# Nanobody variants against an archaeal 8-oxo-dGTP diphosphatase

The target was 8-oxo-dGTP diphosphatase from Candidatus Bathyarchaeota archaeon.

Target sequence: MPSTVPIPMITVAGGIIQKDDKILIAQRHRDDTHGLKWEFPGGTLKPDECGEDGVVREIMEELGIVVDVVCYYGSYTEPPLRILYYLLRYVSGEIRLTEHEQANWITKDELLDYDLLSGDLIIAQNLLSHPKNPLSR

Starting nanobody, numbered sequentially along the chain: EVQLVESGGGLVQPGGSLRLSCAASGGINIIYLMGWFRQAPGKEREFVAAIESKVGSTAYADSVKGRFTISADNSKNTAYLQMNSLKPEDTAVYYCAKLIKSGSADWGQGTLVTVSS

This is the structural model for those sequences.
């Protein structure tokens, strides 16, 4: 069997946070890189941290809310970055913004009305086109 | 606007060393996730090294592992690439980049490194 040498990666995890029929998107701080663009919230995993733990931790740090992991949604790679996306369920807490300008609960049909980061746009388009995703009804 | 300015390139003999700098301005926390890439004439731009300094992760291309070290100094808003044991195949224009999830990047203008006798 052929083998490939893995490309070295820094792993990022993003969360598609669901509350009823809505998902949470967050606007980057105006002074951040690509300020004011919108994203699925998340961040870089710590060394040896799994994606599920990392995304839950980042959501608490950035937004102050408790979420459960529903399932792995998908990933893509742009070396040196590997980005993992998880479907998450809102559990509790009031949103407290620590790094973002604002955050909105939206229906998935509203996703393309927002100026998303280019990679998050890819995920948004997949959410809209896949009949099996949890937001399809 | 985020601006990235590379410096430190030059002509060096094989086996020598250079230290590249990437000074960032026009934003906050720019250097938390930074990378170095290089492009030799007639070739595609290729990954060299990356650092996420908030959580302490690094990544290196196999061709430079053990010879190159990436670092960041958040107080100076600057990322560095220490290049040791340089070889002629390291000759390229080196670019620093601010990396964003999903592969979007802000790029510097580049600094030329020539490794030649």
């Amino acid at each position: 069997m052929p083998s490939t040498v893995p490309i070295p990666m820094i792993t990022v995890a993003g969360g598609i946070i669901q509350k009823d029929d809505k998902i949470l998107i967050a606007q980057r701080h105006r002074d951040d890189t690509h300020g004011l663009k919108w994203e699925f919230p998340g961040g870089t995993l710590k060394p040896d941290e799994c994606g599920e733990d990392g995304v839950v931790r980042e959501i608490m740090e950035e937004l102050g809310i408790v979420v459960d992991v529903v399932c792995y949604y998908g990933s893509y790679t742009e070396p040196p970055l590997r980005i993992l996306y998880y479907l998450l369920r809102y559990v509790s807490g009031e949103i407290r913004l620590t790094e973002h300008e604002q955050a909105n609960w939206i229906t998935k049909d509203e996703l393309l009305d927002y100026d998303l980061l280019s990679g998050d746009l890819i995920i948004a388009q997949n959410l809209l086109s896949h009949p099996k995703n949890p937001l399809s009804r | 606007e985020v601006q990235l300015v590379e410096s430190g390139g030059g002509l060096v003999q094989p086996g020598g060393s250079l230290r590249l700098s990437c000074a960032a301005s026009g934003g906050i926390n720019i250097i938390y996730l930074m990378g170095w890439f290089r492009q030799a004439p007639g070739k595609e731009r290729e990954f060299v090294a990356a650092i996420e300094s908030k959580v302490g992760s690094t990544a290196y291309a196999d061709s430079v592992k053990g010879r190159f070290t990436i670092s960041a100094d958040n107080s100076k808003n600057t990322a560095y690439l220490q290049m040791n044991s340089l070889k002629p195949e390291d000759t390229a224009v080196y670019y620093c980049a601010k990396l964003i999830k999903s592969g979007s990047a802000d790029w510097g203008q580049g600094t030329l490194v020539t490794v030649s006798s």

All structures and outcomes here were predicted by computation rather than measured.

## Variant 1

For L to A at position 99, S to W at 102 and G to Y at 103, all in CDR3, the predicted verdict was greatly reduced binding. L99 had rested on target P80, and the backbone of S102 had hydrogen-bonded to target Y76. No reliable complex emerged, so crowding by the new aromatic rings remained only a possibility.

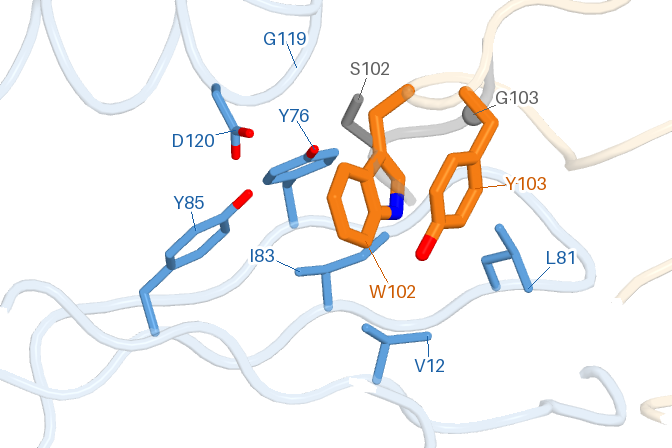
S102W and G103Y on the earlier pose near target Y76, I83 and G119, with old side chains gray, new ones orange and target residues blue. Here and below, any dashes link polar atoms that lie close in one sampled model; the text follows the consensus of the predictions, so the two can differ.

## Variant 2

With K to N at position 54 and V to D at 55, in CDR2, modelled binding fell far below the running best. The binder could not be placed with confidence. Losing K54's salt bridge to target E99, or putting a charge where V55 had met target T44 and K46, may have been responsible.

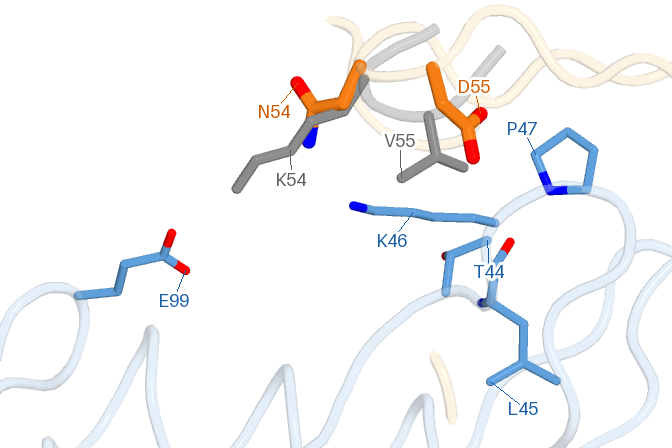
K54N and V55D on the earlier pose, near target T44, K46 and E99.

## Variant 3

In brief, E to K at position 52 with S to T at 104 was predicted to be much worse. E52 had lain against target I10 and T44, while S104 had no stable partner. The charge reversal seemed the likelier cause, but there was no dependable structure to check.

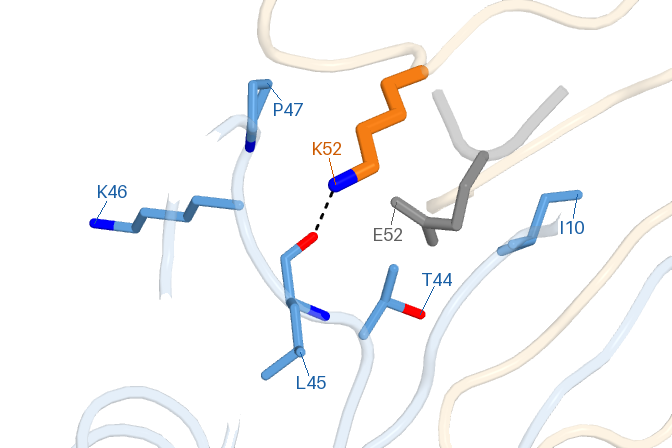
E52K near target I10, T44 and K46.

## Variant 4

The computed verdict on I to F at position 28, S to A at 102 and G to K at 103 was essentially unchanged binding. In CDR1, F28 touched target H29, D31 and E99 but lacked isoleucine's backbone hydrogen bond to D31. A102 gave up the bond to target Y76, while the K103 backbone gained one to target S118. Gains and losses may have cancelled, and the starting design stayed.

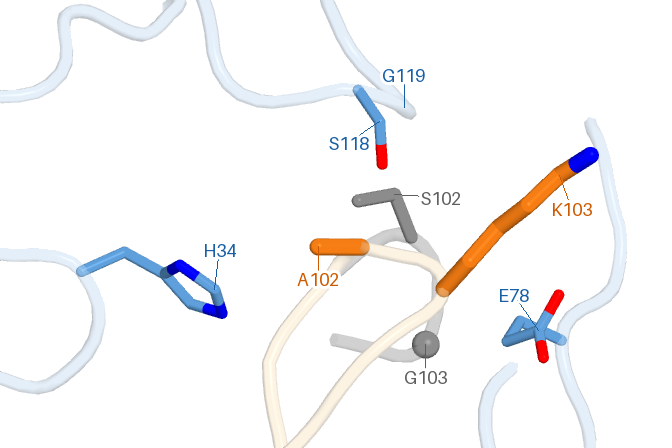
S102A and G103K near target H34, E78 and S118.

## Variant 5

Binding was modelled for E to V at position 52, K to Y at 54 and I to V at 100, and the result was a large loss. No trustworthy pose was found. The mutations removed the acid beside target T44 and the lysine paired with target E99, and shortened a side chain touching target T33 and H34. Their effects could not be separated.

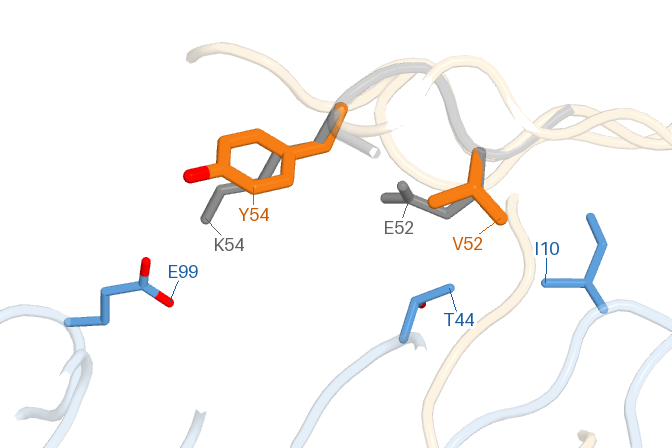
K54Y and E52V on the earlier pose, near target I10, T44 and E99.

## Variant 6

In a word, the prediction for S to G at position 102 was better. The residue's backbone hydrogen bond moved from target Y76 to S118. Glycine allows backbone angles that other residues disfavor, which probably helped CDR3 settle against this helix. The variant became the running best.

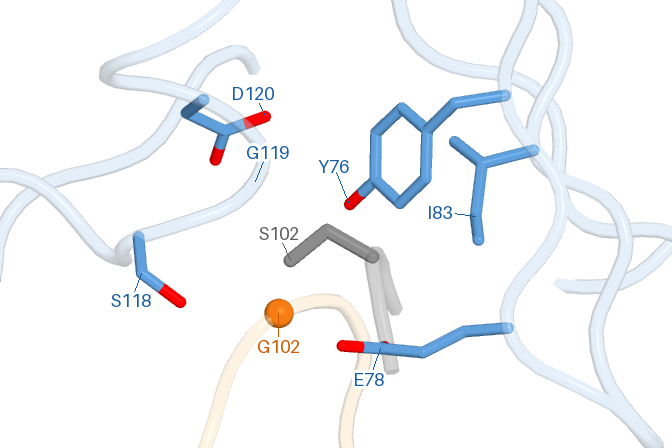
S102G near target Y76, S118 and G119.

## Variant 7

The predicted verdict on E to D at position 52, I to T at 100 and S to D at 104 was greatly improved binding. The shorter D52 hydrogen-bonded to target T44, which glutamate had only packed against. T100 kept isoleucine's contacts with target R28, T33, H34 and L117. D104 traded a backbone bond to target H34 for hydrogen bonds to the side chain and backbone of target S118, while binder K101 shifted its bond from the target F40 backbone to G42.

Aspartate suits the exposed backbone NH groups at the start of a helix, which may explain its fit at S118. No mutation could be credited alone, and all three were carried forward.

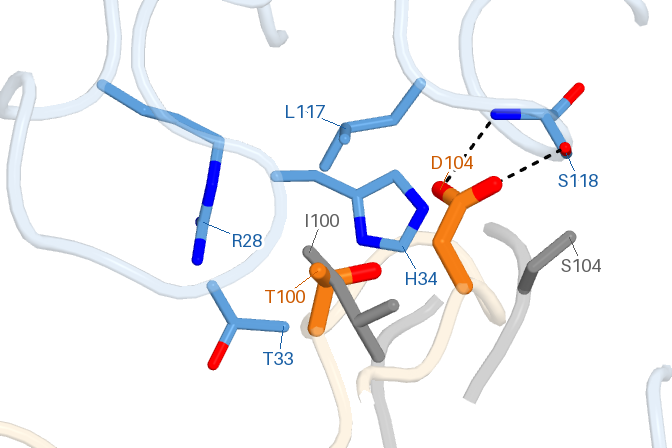
I100T and S104D near target R28, H34, L117 and S118.

## Variant 8

For V to T at position 55, A to G at 59 and D to S at 106, computed binding was a loss relative to the running best. T55 kept valine's contacts with target T44, L45 and K46. G59 lost alanine's packing on target P8 and M9, and S106 lost aspartate's hydrogen bond to target H34 and its packing on T33. The smaller residues plausibly left these patches undercovered.

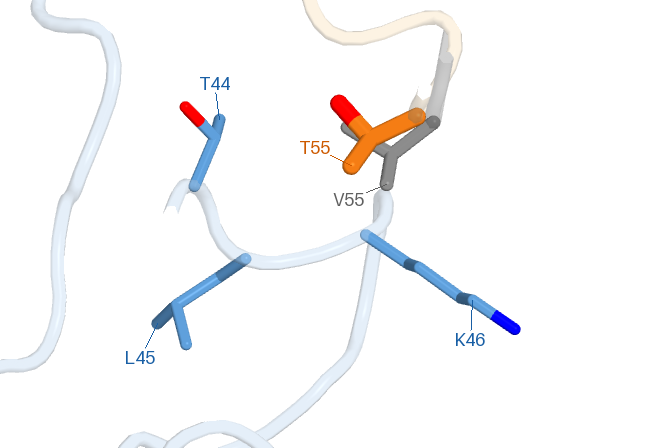
V55T beside target T44, L45 and K46.

## Variant 9

Summed up, L to W at position 33 with K to L at 101 was predicted to be far worse. K101 had formed salt bridges with target E39 and E62 and a hydrogen bond to the G42 backbone, none of which a leucine side chain can make. Tryptophan may also have crowded target I10, which L33 had touched. The complex was too uncertain to distinguish these causes.

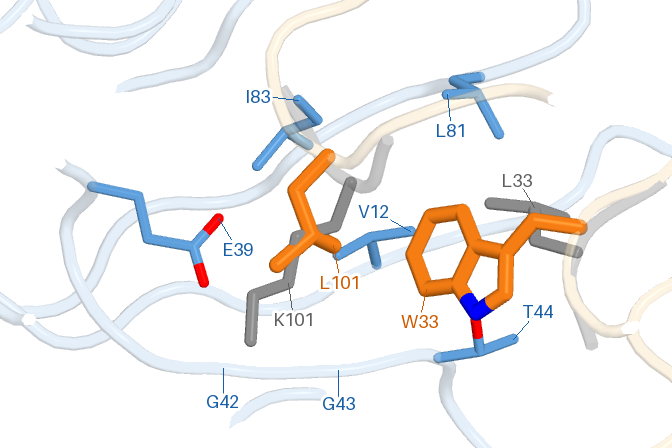
K101L and L33W near target V12, E39, G42 and L81.

## Variant 10

The modelled verdict on S to V at position 57 and L to H at 99 was improved binding. V57 exchanged serine's hydrogen bond to the target L45 backbone for packing on I10 and P47, nonpolar partners suited to valine. H99 stayed on target P80 but lost leucine's contact with L81. The new packing was a plausible, though not isolated, source of the gain. Both mutations joined the running best.

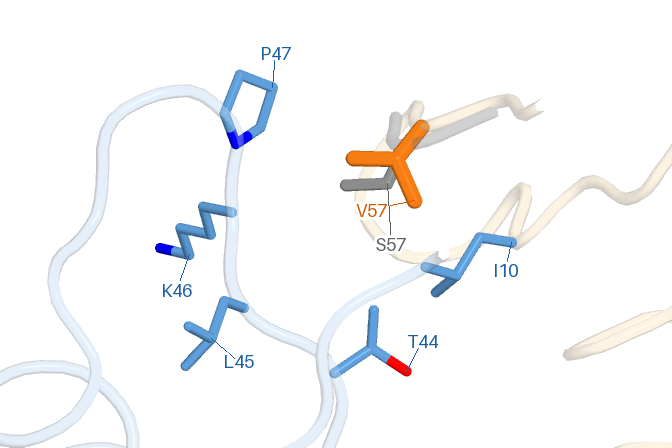
S57V near target I10, L45 and P47.

## Variant 11

Modelling V to F at position 57, H to M at 99 and D to L at 104 gave a large loss in binding. F57 touched target I10 and T44 but left P47, and M99 moved from target P80 to I10 and L81. L104 lost aspartate's hydrogen bonds to target S118, and binder K101 lost its bond to target G42. The extra nonpolar side chains apparently did not make up for these disruptions.

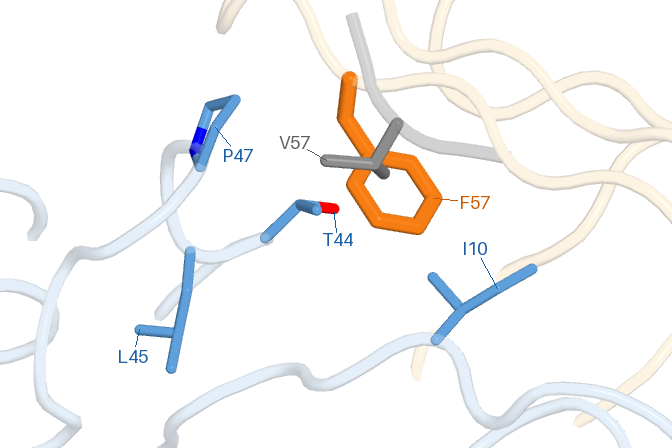
V57F near target I10, T44 and P47.

## Variant 12

Put simply, D to T at position 52 with G to Y at 102 was computed to be much worse. T52 touched target I10 and lost the hydrogen bond to T44. Y102 reached in among target V12, E39, I83 and Y85 and bonded to the F40–G42 backbone, but glycine's backbone bond to target G119 disappeared, as did binder I28's to target D31. Filling the pocket may have displaced the loops around it.

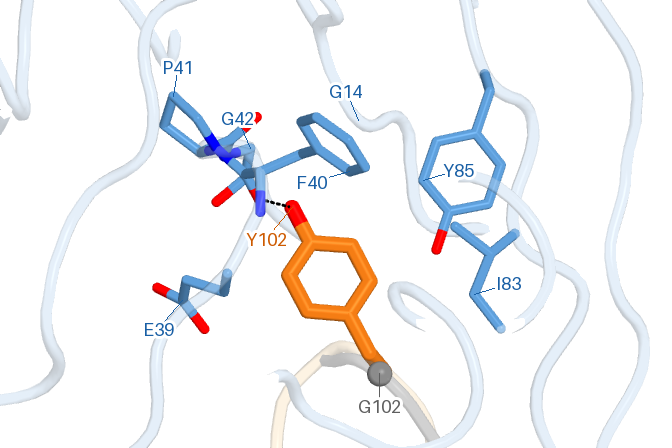
G102Y among target E39, F40, G42, I83 and Y85.

## Variant 13

The predicted verdict on D to P at position 104 was roughly unchanged binding. Proline gave up the hydrogen bonds to target S118 but made a backbone bond to H34. Binder T100 lost packing and gained a hydrogen bond to target T33. The S118 bonds therefore seemed replaceable, though the running best kept D104.

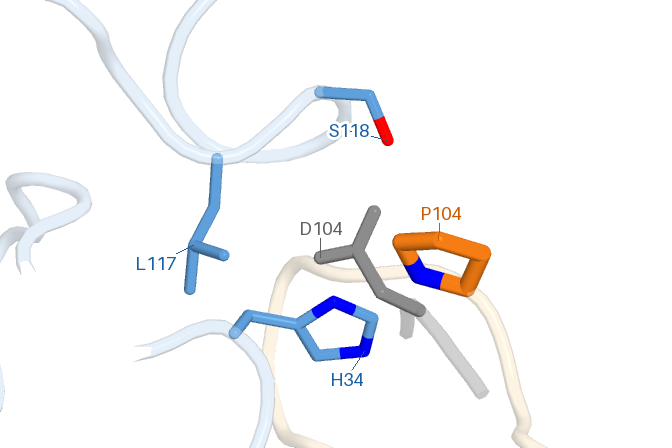
D104P near target H34, L117 and S118.

## Variant 14

With G to S at position 26, G to D at 102 and D to R at 104, predicted binding fell below the running best. S26 lost glycine's faint contact with target D31. D102 bonded to target Y76, S118 and G119, and R104 formed a salt bridge with target E78 while still bonding to S118. These contacts did not explain the decline, although binder I28 lost its hold on target H29 and its backbone bond to D31.

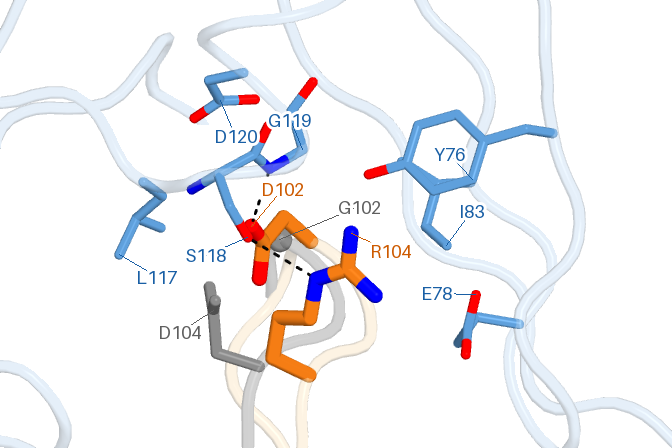
G102D and D104R near target Y76, E78, S118 and G119.

## Variant 15

In a word, the prediction for I to V at position 28 was neutral. Isoleucine had packed on target H29, D31 and D32 and bonded to the D31 backbone, whereas valine only grazed D31. A new salt bridge from binder K98 to target D32 may have compensated. I28 was retained.

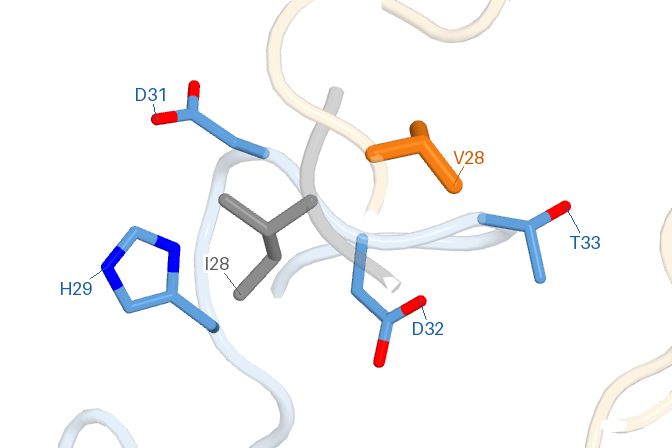
I28V near target H29, D31 and D32.

## Variant 16

The computed verdict on A to G at position 50, G to P at 103 and A to Y at 105 was greatly reduced binding. G50 lost alanine's packing on target P80, as did the binder's framework F37. Where the old residues had made only light contact, P103 packed on target Y76 and S118, and Y105 bonded to the target P79 backbone. Uncovering P80 or stiffening CDR3 may have outweighed these additions.

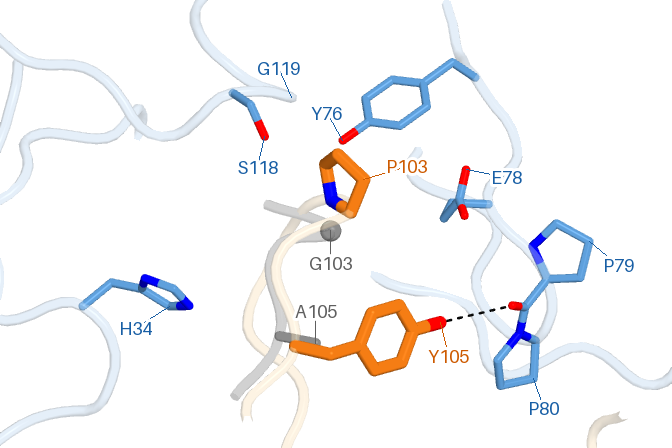
G103P and A105Y near target Y76, P79 and S118.

## What the predictions favored

The overall best was variant 10, carrying D52, V57, H99, T100, G102 and D104. It had a confidently modelled interface and was predicted to bind far better than the start.

Final sequence: EVQLVESGGGLVQPGGSLRLSCAASGGINIIYLMGWFRQAPGKEREFVAAIDSKVGVTAYADSVKGRFTISADNSKNTAYLQMNSLKPEDTAVYYCAKHTKGGDADWGQGTLVTVSS

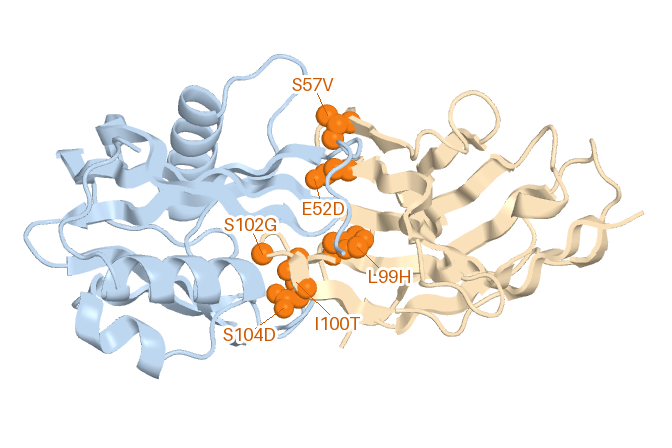
The final complex, with the target pale blue, the binder pale orange and side chains that differ from the start as orange spheres.

In CDR3, the predictions favored lysine at 101 reaching target E39 and E62, next to a glycine at 102, the only gain traced to a single mutation. Threonine at 100 and aspartate at 104 suited the target surface around H34, L117 and S118, although proline served about equally at 104.

In CDR2, they favored aspartate at 52 for target T44, lysine at 54 for target E99, and compact nonpolar residues at 55, 57 and 59 for the patches around target K46, I10 and P8. Binder F37, F47, A50 and H99 covered target P80, while position 28 tolerated other hydrophobic residues.

The changes to avoid, all tested only in combinations, were aromatic residues at 102, replacing K54 or K101, removing the acid at 52, and trimming A50 or A59 to glycine. Additional contacts did not reliably improve predicted binding when existing ones were lost along the way.